Designing a minibinder against a bacterial SsuA/THI5-like protein

Let us begin with a phenylalanine that stands out from one helix of our target, a bacterial SsuA/THI5-like domain-containing protein. With a neighboring isoleucine and methionine, it makes a greasy patch rimmed by polar and charged side chains.

Here is the target: MDKVDLSLLRGICQTSAYVAYEKGFFNDEGMDVGLSIPATAWQVPQKFEEGANRFAVIPWTRVAATEGSDSHLVVVAGSGYEEAAIVVRKGMTIEEVHSVTVPQRGGMKDLTAMGLLESLGWEGVEKLRQPSGDGTIISFFGEGADAASMVELYATMLQEMEVGKIVRRTGDIWPGAPGCCLTTSAFIRDKQPDLVYRMVKSFLRGAEFVQENPDETSTIAHRYIGMHPKFIRKALESNRPQVNGIRNDAAMEKVLSLMLDLGYIDRMPIHYRDLTFLDRALGERTQ

And here is our starting binder, 88 residues long: GLNKEAETIKDMALFILFNMKQFMSSETYEKLLRELENAKNADELIDVIEKMLKIAREEKAKTDDPDVKQFLEAMIRVLEVMKEKLEQ

This is the structural model for those sequences.
């Protein structure tokens, strides 16, 4: 069996991988996968070691931003879908907000907030960075900010708890925008295409399981996310993984244009996806 | 039993404990998890939250990584807020 390292985050967009791991789908394709779920998303390296059999499920925008580097990363399948929501403290109006907490720049939670500033009237609102999305949630619940941008799962949880109110979503400005995505290095894509295909095939099988089995997925995902399955199940009603989400050129081009305007990137990325493995896996499943 | 606010605090405490897993041994994590899951009243929740606070404060004092420090500061603050709410 091939040894593979898979770096994951905590969230609904990761459930295809949690399922594939727990149900043995990686093993069925001859892979011995070691999971790594770091405390913070930036602990996932922006550059993978050359020759390492490494994959990750990370924001597509971070992958796109590596274009042009010697060790650039490549998107091989979608997962996250309209991932972010803006939450305001229960009982506070949008106009009363003086601070918003967001994670480190460049992910969809940050970009959703930045893309909404003008329409919310928040150009002058204090932006309080946290090292991670989990830190943003913790800070908001701890009364460290009036508003937060967070993944839909936690926004739903806070609204159900009557701690906060969702006022905007990623889909309000970028319908169908992708989020986290299955990623590997260009080196592995070039040198080990069969391994990439088997990873994408297993990941797709996980995504299909999530679509068909939301209750079991919620139980599985609880062990990784650390949230009661009831909140996970609720979030799956609207935010199931979308393997094809990274084909949405219209939304993705708008997000990249905002990144240029913000100075997050200095040129428009154009060669950061290789979906031929996904095309193959999808074609075989229709046979 | 726990009232609605205390159940909300318990659900959030479970999330925070999971985020603290890296700062403790597996044995300590499993013990605190069981104590938190089995808490029957506000006093038992407060007892677990105080143990979590102690760990977070000790780890904050040990770290030189500014991102880890900021993360632990957020944890300490939320645990303090939760304890205050339970004491009311």
């Amino acid at each position: 069996m091939d040894k593979v390292d898979l770096s994951l985050l905590r969230g609904i967009c990761q459930t295809s991988a949690y399922v594939a791991y727990e149900k043995g789908f990686f093993n069925d394709e001859g892979m011995d996968v070691g999971l790594s779920i770091p405390a913070t998303a930036w602990q996932v390296p922006q550059k993978f070691e050359e020759g390492a059999n490494r994959f990750a499920v990370i924001p597509w925008t971070r992958v796109a931003a590596t274009e042009g580097s010697d060790s650039h990363l490549v998107v091989v399948a979608g997962s996250g879908y309209e991932e972010a929501a803006i939450v305001v403290r229960k009982g506070m109006t949008i106009e009363e907000v003086h601070s918003v907490t967001v994670p480190q720049r460049g992910g969809m939670k940050d970009l959703t907030a930045m893309g909404l500033l003008e329409s919310l009237g928040w150009e002058g609102v204090e932006k309080l960075r946290q090292p991670s999305g989990d830190g943003t949630i913790i800070s908001f619940f701890g009364e460290g900010a009036d508003a937060a941008s967070m993944v839909e799962l936690y926004a739903t949880m806070l609204q159900e708890m009557e701690v906060g109110k969702i006022v905007r979503r990623t889909g309000d400005i970028w319908p169908g925008a992708p989020g986290c995505c299955l990623t590997t290095s260009a080196f592995i894509r070039d040198k080990q295409p069969d391994l990439v295909y088997r990873m994408v095939k297993s990941f797709l099988r996980g995504a299909e399981f999530v679509q068909e089995n939301p209750d079991e997925t919620s139980t599985i995902a609880h062990r990784y996310i650390g949230m009661h399955p009831k909140f996970i199940r609720k979030a799956l009603e609207s935010n199931r993984p979308q393997v094809n989400g990274i084909r949405n050129d219209a939304a993705m081009e708008k997000v990249l244009s905002l990144m240029l305007d913000l100075g997050y990137i200095d040129r428009m990325p154009i060669h950061y996806r290789d979906l031929t493995f996904l095309d193959r896996a999808l074609g075989e499943r229709t046979q | 039993g726990l009232n609605k606010e205390a159940e909300t605090i318990k659900d959030m405490a479970l999330f925070i404990l999971f985020n603290m897993k890296q700062f403790m041994s597996s044995e300590t994590y499993e013990k605190l998890l069981r104590e938190l899951e089995n808490a029957k009243n506000a006093d038992e929740l407060i007892d677990v939250i105080e143990k979590m606070l102690k760990i977070a404060r000790e780890e904050k004092a040990k770290t030189d990584d500014p991102d880890v420090k900021q993360f632990l500061e957020a944890m300490i603050r939320v645990l303090e807020v939760m304890k205050e709410k339970l004491e009311q």

Nothing is measured in a lab: the structures are computed, and each effect is judged by how a prediction model rates the interface.

From binder helix 1, T8 and M12 rest on that phenylalanine, target F141, while F15 lies against target D134, I137, I138 and Y154. From helix 4, F71, M75 and V78 meet target I138. Binder K4 and K85 form salt bridges with target E162 and E143, respectively. Each step alters the current lead, our best design so far, and is compared with it.

Step 1. We start with D11Q in binder helix 1, and the replacement is predicted to boost binding. The aspartate lies against target M161 and F231 and pairs with K230. Glutamine trades those contacts for target H228, hydrogen bonding to its backbone, and binder N19 gains a hydrogen bond to target D134. A neutral amide can donate a hydrogen bond and may sit more easily than a charge beside this greasy surface. We keep Q11.

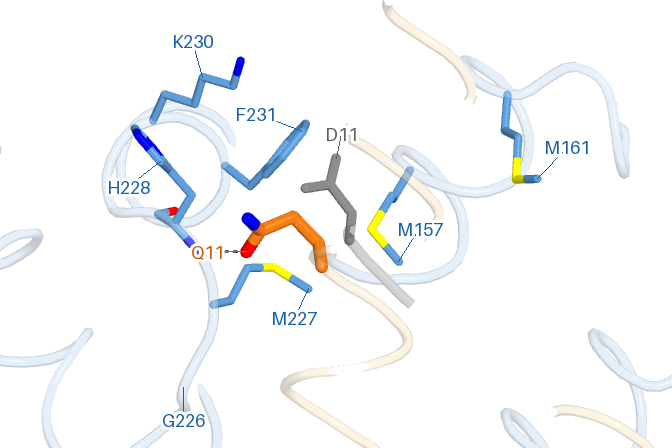
D11Q is shown near target M161, H228, K230 and F231, with the old side chain gray, the new one orange and the target's residues blue. The close-ups each come from a single predicted structure, whose polar contacts are dashed; the discussion ignores those that don't recur across predictions.

Step 2. Now M12E in helix 1 comes with A74Q in helix 4, and predicted binding is weaker. Q74 hydrogen bonds to target S139, which the alanine only grazes, but E12 loses the methionine's contact with target I137 and puts a carboxylate against F141. The binder also shifts. Burying that charge may be costly, though we cannot separate the two replacements, and neither stays.

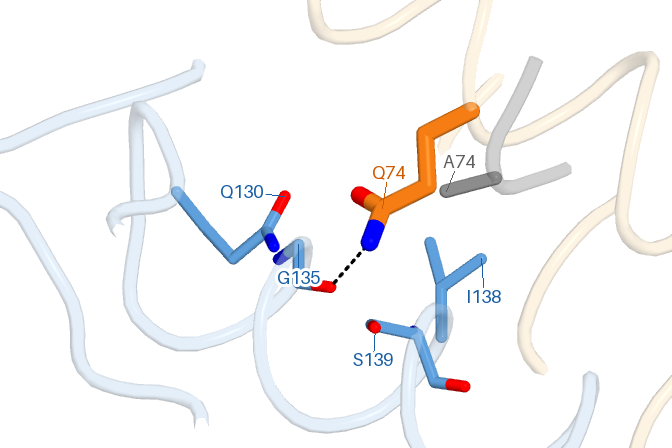
A74Q is shown with target Q130, G135, I138 and S139.

Step 3. M82F, near the end of helix 4, is computed to be unfavorable. Both side chains lean on target F141. Elsewhere, binder F15, I16 and F71 add contacts, while N19 loses its hydrogen bond to target D134. Perhaps a flexible methionine fits here better than a rigid ring, but the contacts do not settle it.

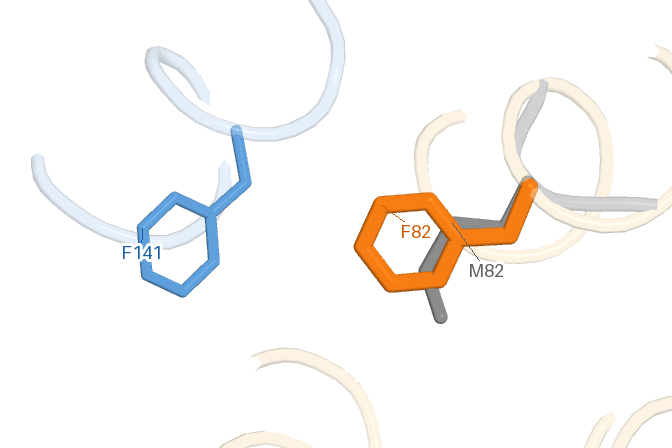
M82F is shown beside target F141, with the old binder overlaid on the new pose.

Step 4. With F18M and N19A together in helix 1, predicted binding is essentially unchanged. Methionine touches target R10 just as phenylalanine does, while alanine gives up the asparagine's hydrogen bonds to target R10 and D134. Those bonds may be worth little, or one replacement may offset the other. The current lead stands.

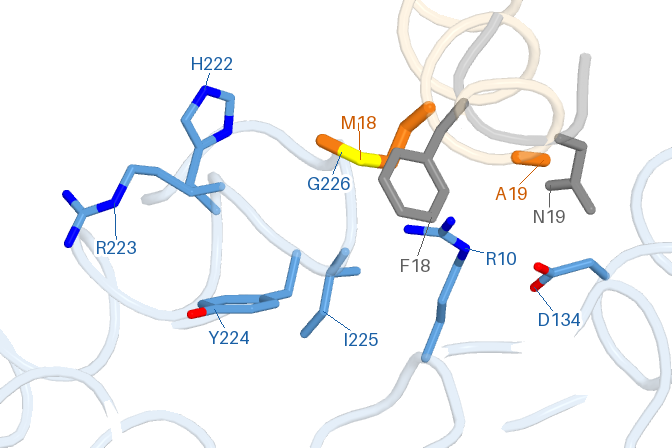
F18M and N19A appear with target R10, D134, Y224 and I225.

Step 5. We pair E37S in helix 2 with V78I in helix 4, and the predicted effect is strongly negative. Position 37 makes no lasting contact with the target in either form. V78 sits against target I138, F141 and G142; isoleucine loses I138, and binder V81 comes off target G142. Extra bulk may hold the helices apart, although E37S could also contribute. We drop both.

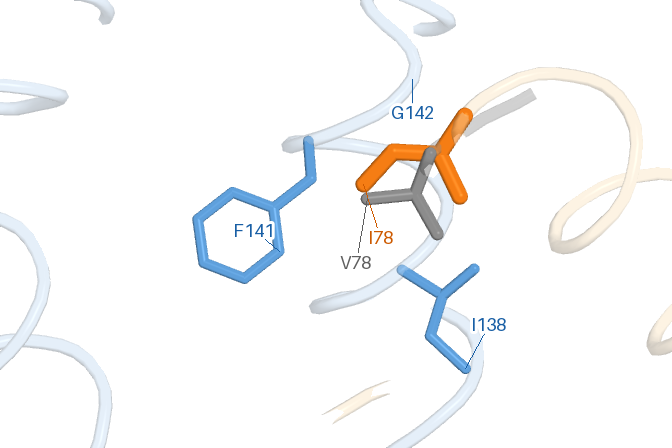
V78I is shown with target I138, F141 and G142.

Step 6. Q70E, in helix 4, is predicted to diminish binding. The glutamine hydrogen bonds to the backbone of target R129. Glutamate keeps the contact with target P131 but loses that bond. The two side chains are nearly the same shape, so the likely explanation is that a carboxylate has no hydrogen to donate.

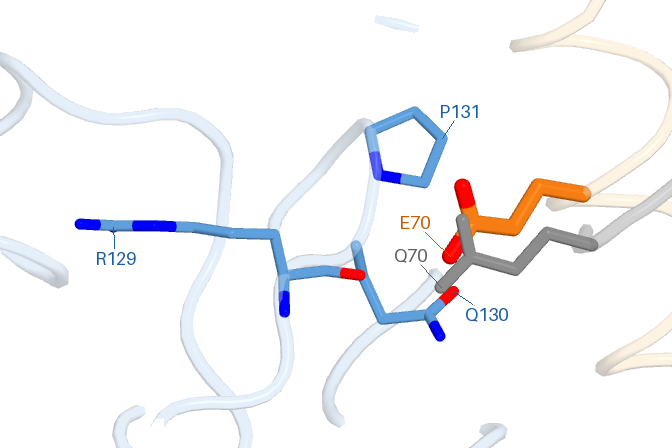
Q70E appears beside target R129, Q130 and P131.

Step 7. For F71L, next door in helix 4, the predicted effect is negative. The phenylalanine spans target T40, W42, G135 and I138, whereas leucine only brushes G135 and I138. Being hydrophobic is apparently not enough here; the site seems to need the ring's reach.

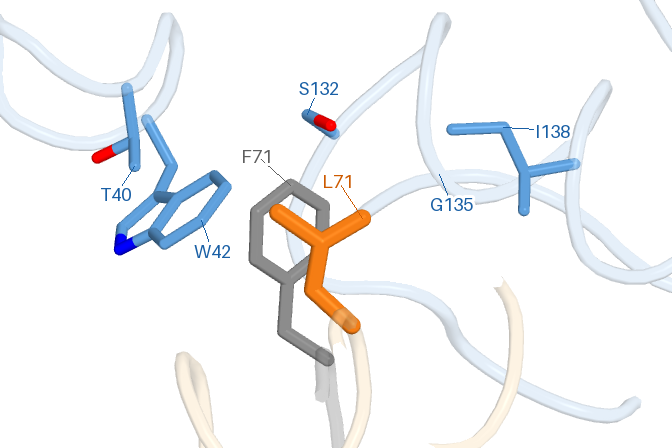
F71L is shown among target T40, W42, G135 and I138.

Step 8. Back in helix 1, F18R is computed to be favorable. The phenylalanine rests on target R10, and the arginine places its own positive charge close to that residue. We would expect repulsion, so this contact does not explain the result. The benefit may lie further along the helix, where binder M12 now reaches target M161 and binder F15 reaches target M227. R18 joins Q11 in the current lead.

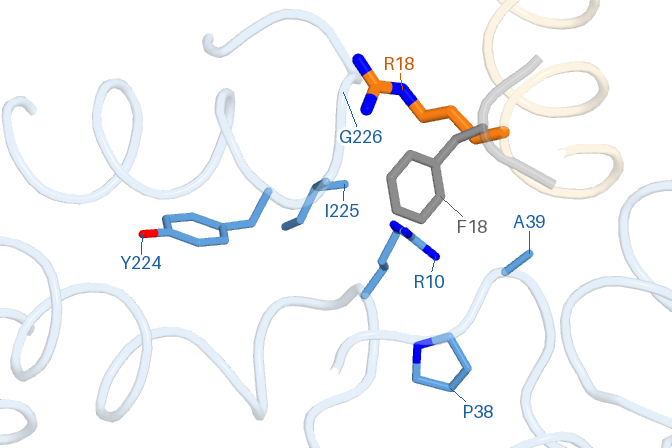
F18R is shown with target R10, A39, Y224, I225 and G226.

Step 9. When we combine L14M in helix 1 with A74M in helix 4, predicted binding is much weaker. Position 14 only skims the target either way. M74 presses on target I138 and S139, which alanine scarcely reaches, while binder D67 leaves target P131 and binder Q70 loses its bond to target R129. The longer side chain may wedge that part of helix 4 away, but neither replacement is tested alone. Both are discarded.

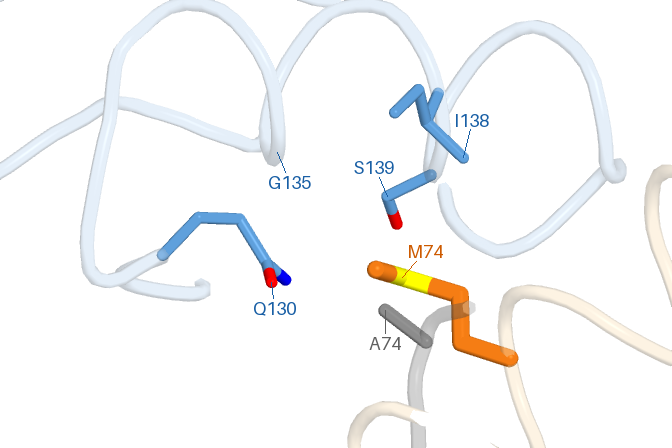
A74M appears with target Q130, G135, I138 and S139.

Step 10. L14G, in helix 1, is predicted to diminish binding. The leucine makes only glancing contact with target M227, glycine has no steady partner, and binder M12 slips off target M161. Glycine tends to destabilize helices, so the cost may lie in the binder's own structure.

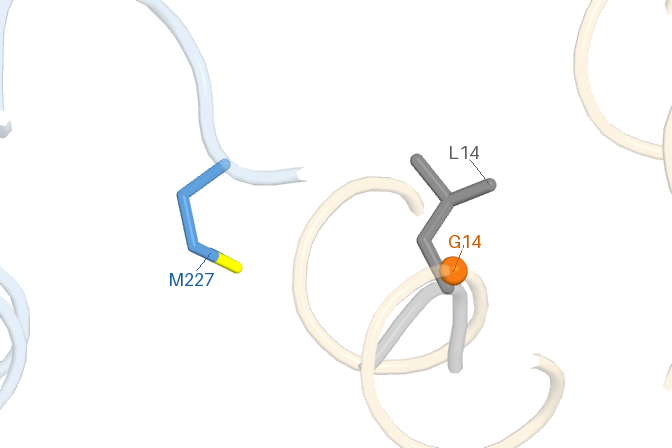
L14G is shown near target M227.

Step 11. Next come F15N in helix 1 and F71A in helix 4, a pair computed to be highly unfavorable. In the current lead, F15 covers target D134, I137, I138, Y154 and M227, while F71 bridges target I138 and W42. With both rings gone, the binder cannot be placed reliably, so we have no new contacts to read. Lost hydrophobic burial is the likely cause, though the share due to F15 is unknown.

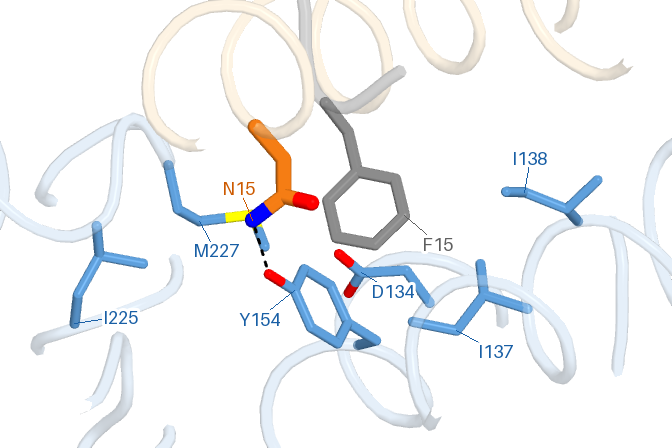
F15N is shown with target D134, I137, I138, Y154 and M227.

Step 12. With V78M in helix 4, predicted binding is weaker. Methionine keeps target F141 but loses the valine's contacts with I138 and G142. The binder shifts, its T8 moving from target F141 to M157 and E160, and its K4 losing the salt bridge to target E162. That suggests too little room for a long side chain.

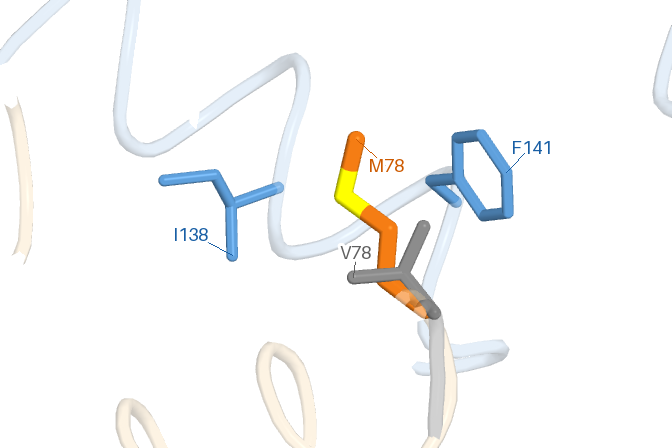
V78M appears beside target I138 and F141, with the old binder superimposed on the new pose.

Step 13. N3S, in the binder's opening loop, and V78A, in helix 4, are together predicted to boost binding. Position 3 has no stable contact before or after. A78 only grazes target I138 and G142 and leaves F141, yet binder I16 now meets target I138 and binder V81 meets target E143. A smaller side chain may let its neighbors settle closer, which fits steps 5 and 12, though a role for N3S remains possible. We carry both forward.

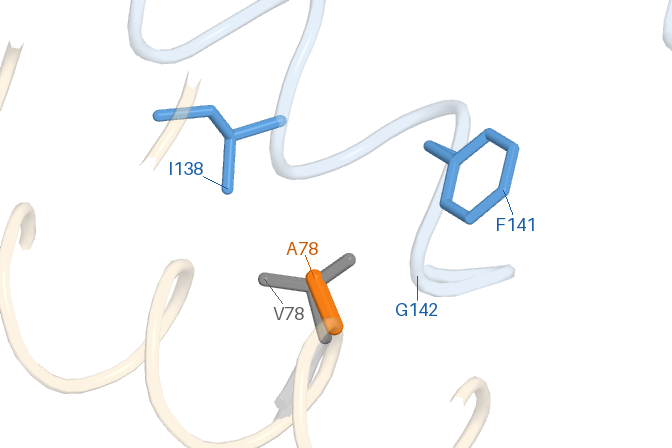
V78A is shown with target I138, F141 and G142.

Step 14. Q11D restores the original aspartate in helix 1, alongside E59Q in helix 3, and the predicted effect is negative. Q11 now rests on target M161, whereas aspartate merely brushes M157, H228 and F231, and binder T8, F15 and F71 lose some packing. Position 59 has no steady target partner in either form. The result agrees with step 1, although E59Q may play a part. We keep neither.

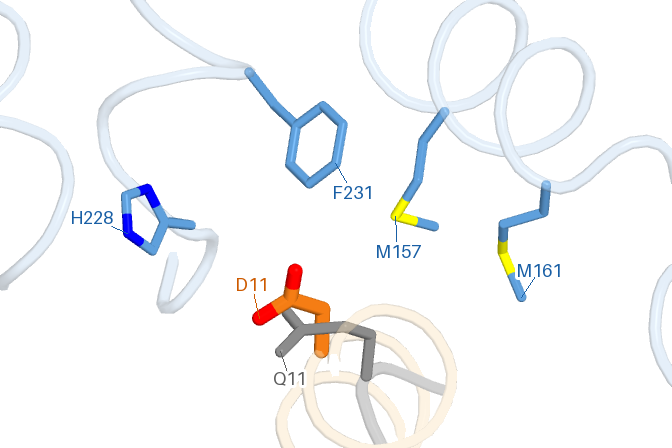
Q11D appears with target M157, M161, H228 and F231.

Step 15. K10Q, in helix 1, leaves predicted binding about where it is. Neither side chain engages the target consistently. Binder Q11 regains the hydrogen bond to the target H228 backbone that we see in step 1, which suggests that this bond alone counts for little. The current lead retains K10.

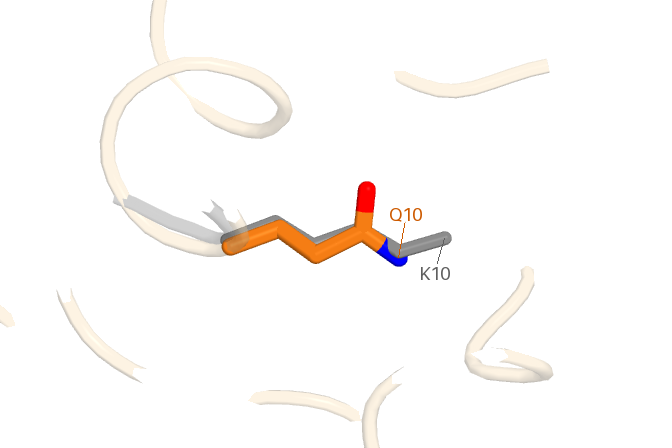
K10Q is shown with no target residue near enough to draw.

Step 16. A74T, in helix 4, is computed to be roughly neutral. The alanine now rests on target S139; threonine keeps that contact, adds Q130 and I138, and hydrogen bonds to Q130. Meanwhile binder Q70 stops leaning on target Q130, so gains and losses may cancel. We stay with alanine.

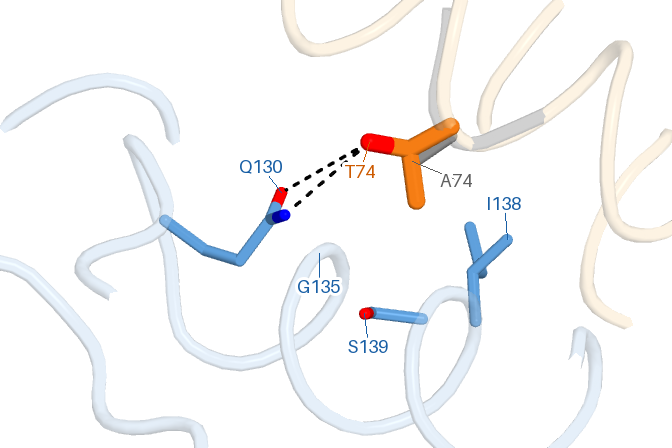
A74T is shown among target Q130, G135, I138 and S139.

Step 17. For S26E, in helix 2, the predicted effect is negligible. Neither serine nor glutamate holds a contact with the target, so the added charge presumably faces solvent. The replacement is not adopted.

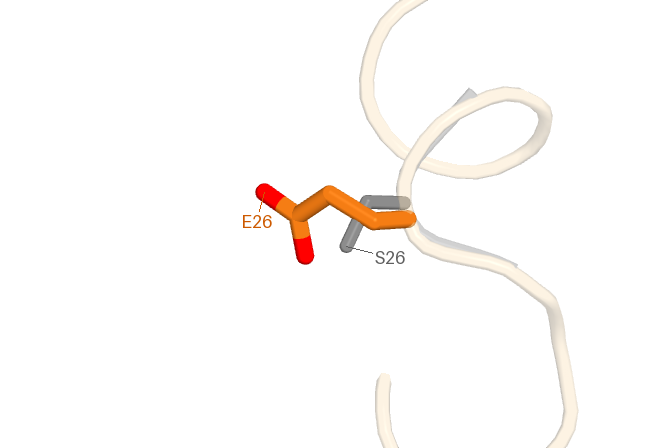
S26E appears with no target residue within drawing range.

Our best design is therefore the one from step 13, carrying N3S, D11Q, F18R and V78A. Its predicted binding is much stronger than that of the starting binder, and its interface is modelled with confidence.

Here is its sequence: GLSKEAETIKQMALFILRNMKQFMSSETYEKLLRELENAKNADELIDVIEKMLKIAREEKAKTDDPDVKQFLEAMIRALEVMKEKLEQ

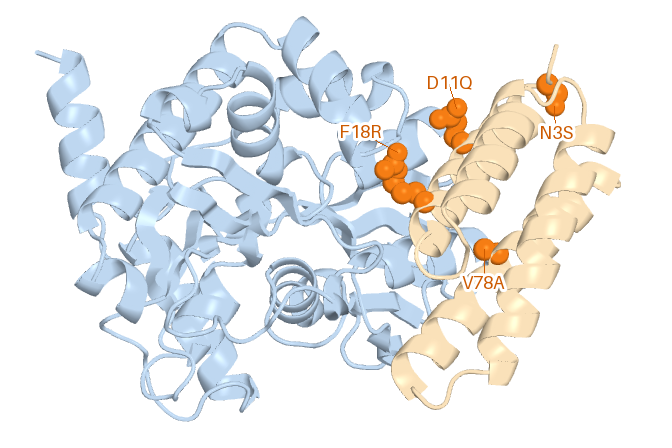
The whole final complex is shown with the target pale blue, the binder pale orange and the side chains that differ from the start as orange spheres.

So what does this target want? The predictions favor a hydrophobic cover over target I138, F141 and M161, supplied by binder T8, M12, F15, I16, F71, M75 and M82. Phenylalanine is preferred to leucine at binder position 71, and methionine to phenylalanine at 82. F15 and M12 look worth keeping, though each is changed only as part of a pair. Around the rim, the predictions favor glutamine at binder positions 11 and 70 and, for unclear reasons, arginine at 18. The salt bridges from binder K4 and K85 remain but are untested.

Where helix 4 runs close to the target, the predictions lean toward small side chains: alanine at 78, and alanine or threonine at 74. They argue against acids at binder positions 11 and 70, glycine at 14, stripping away the central aromatic rings and, largely on the evidence of paired replacements, adding bulk at 74 or 78.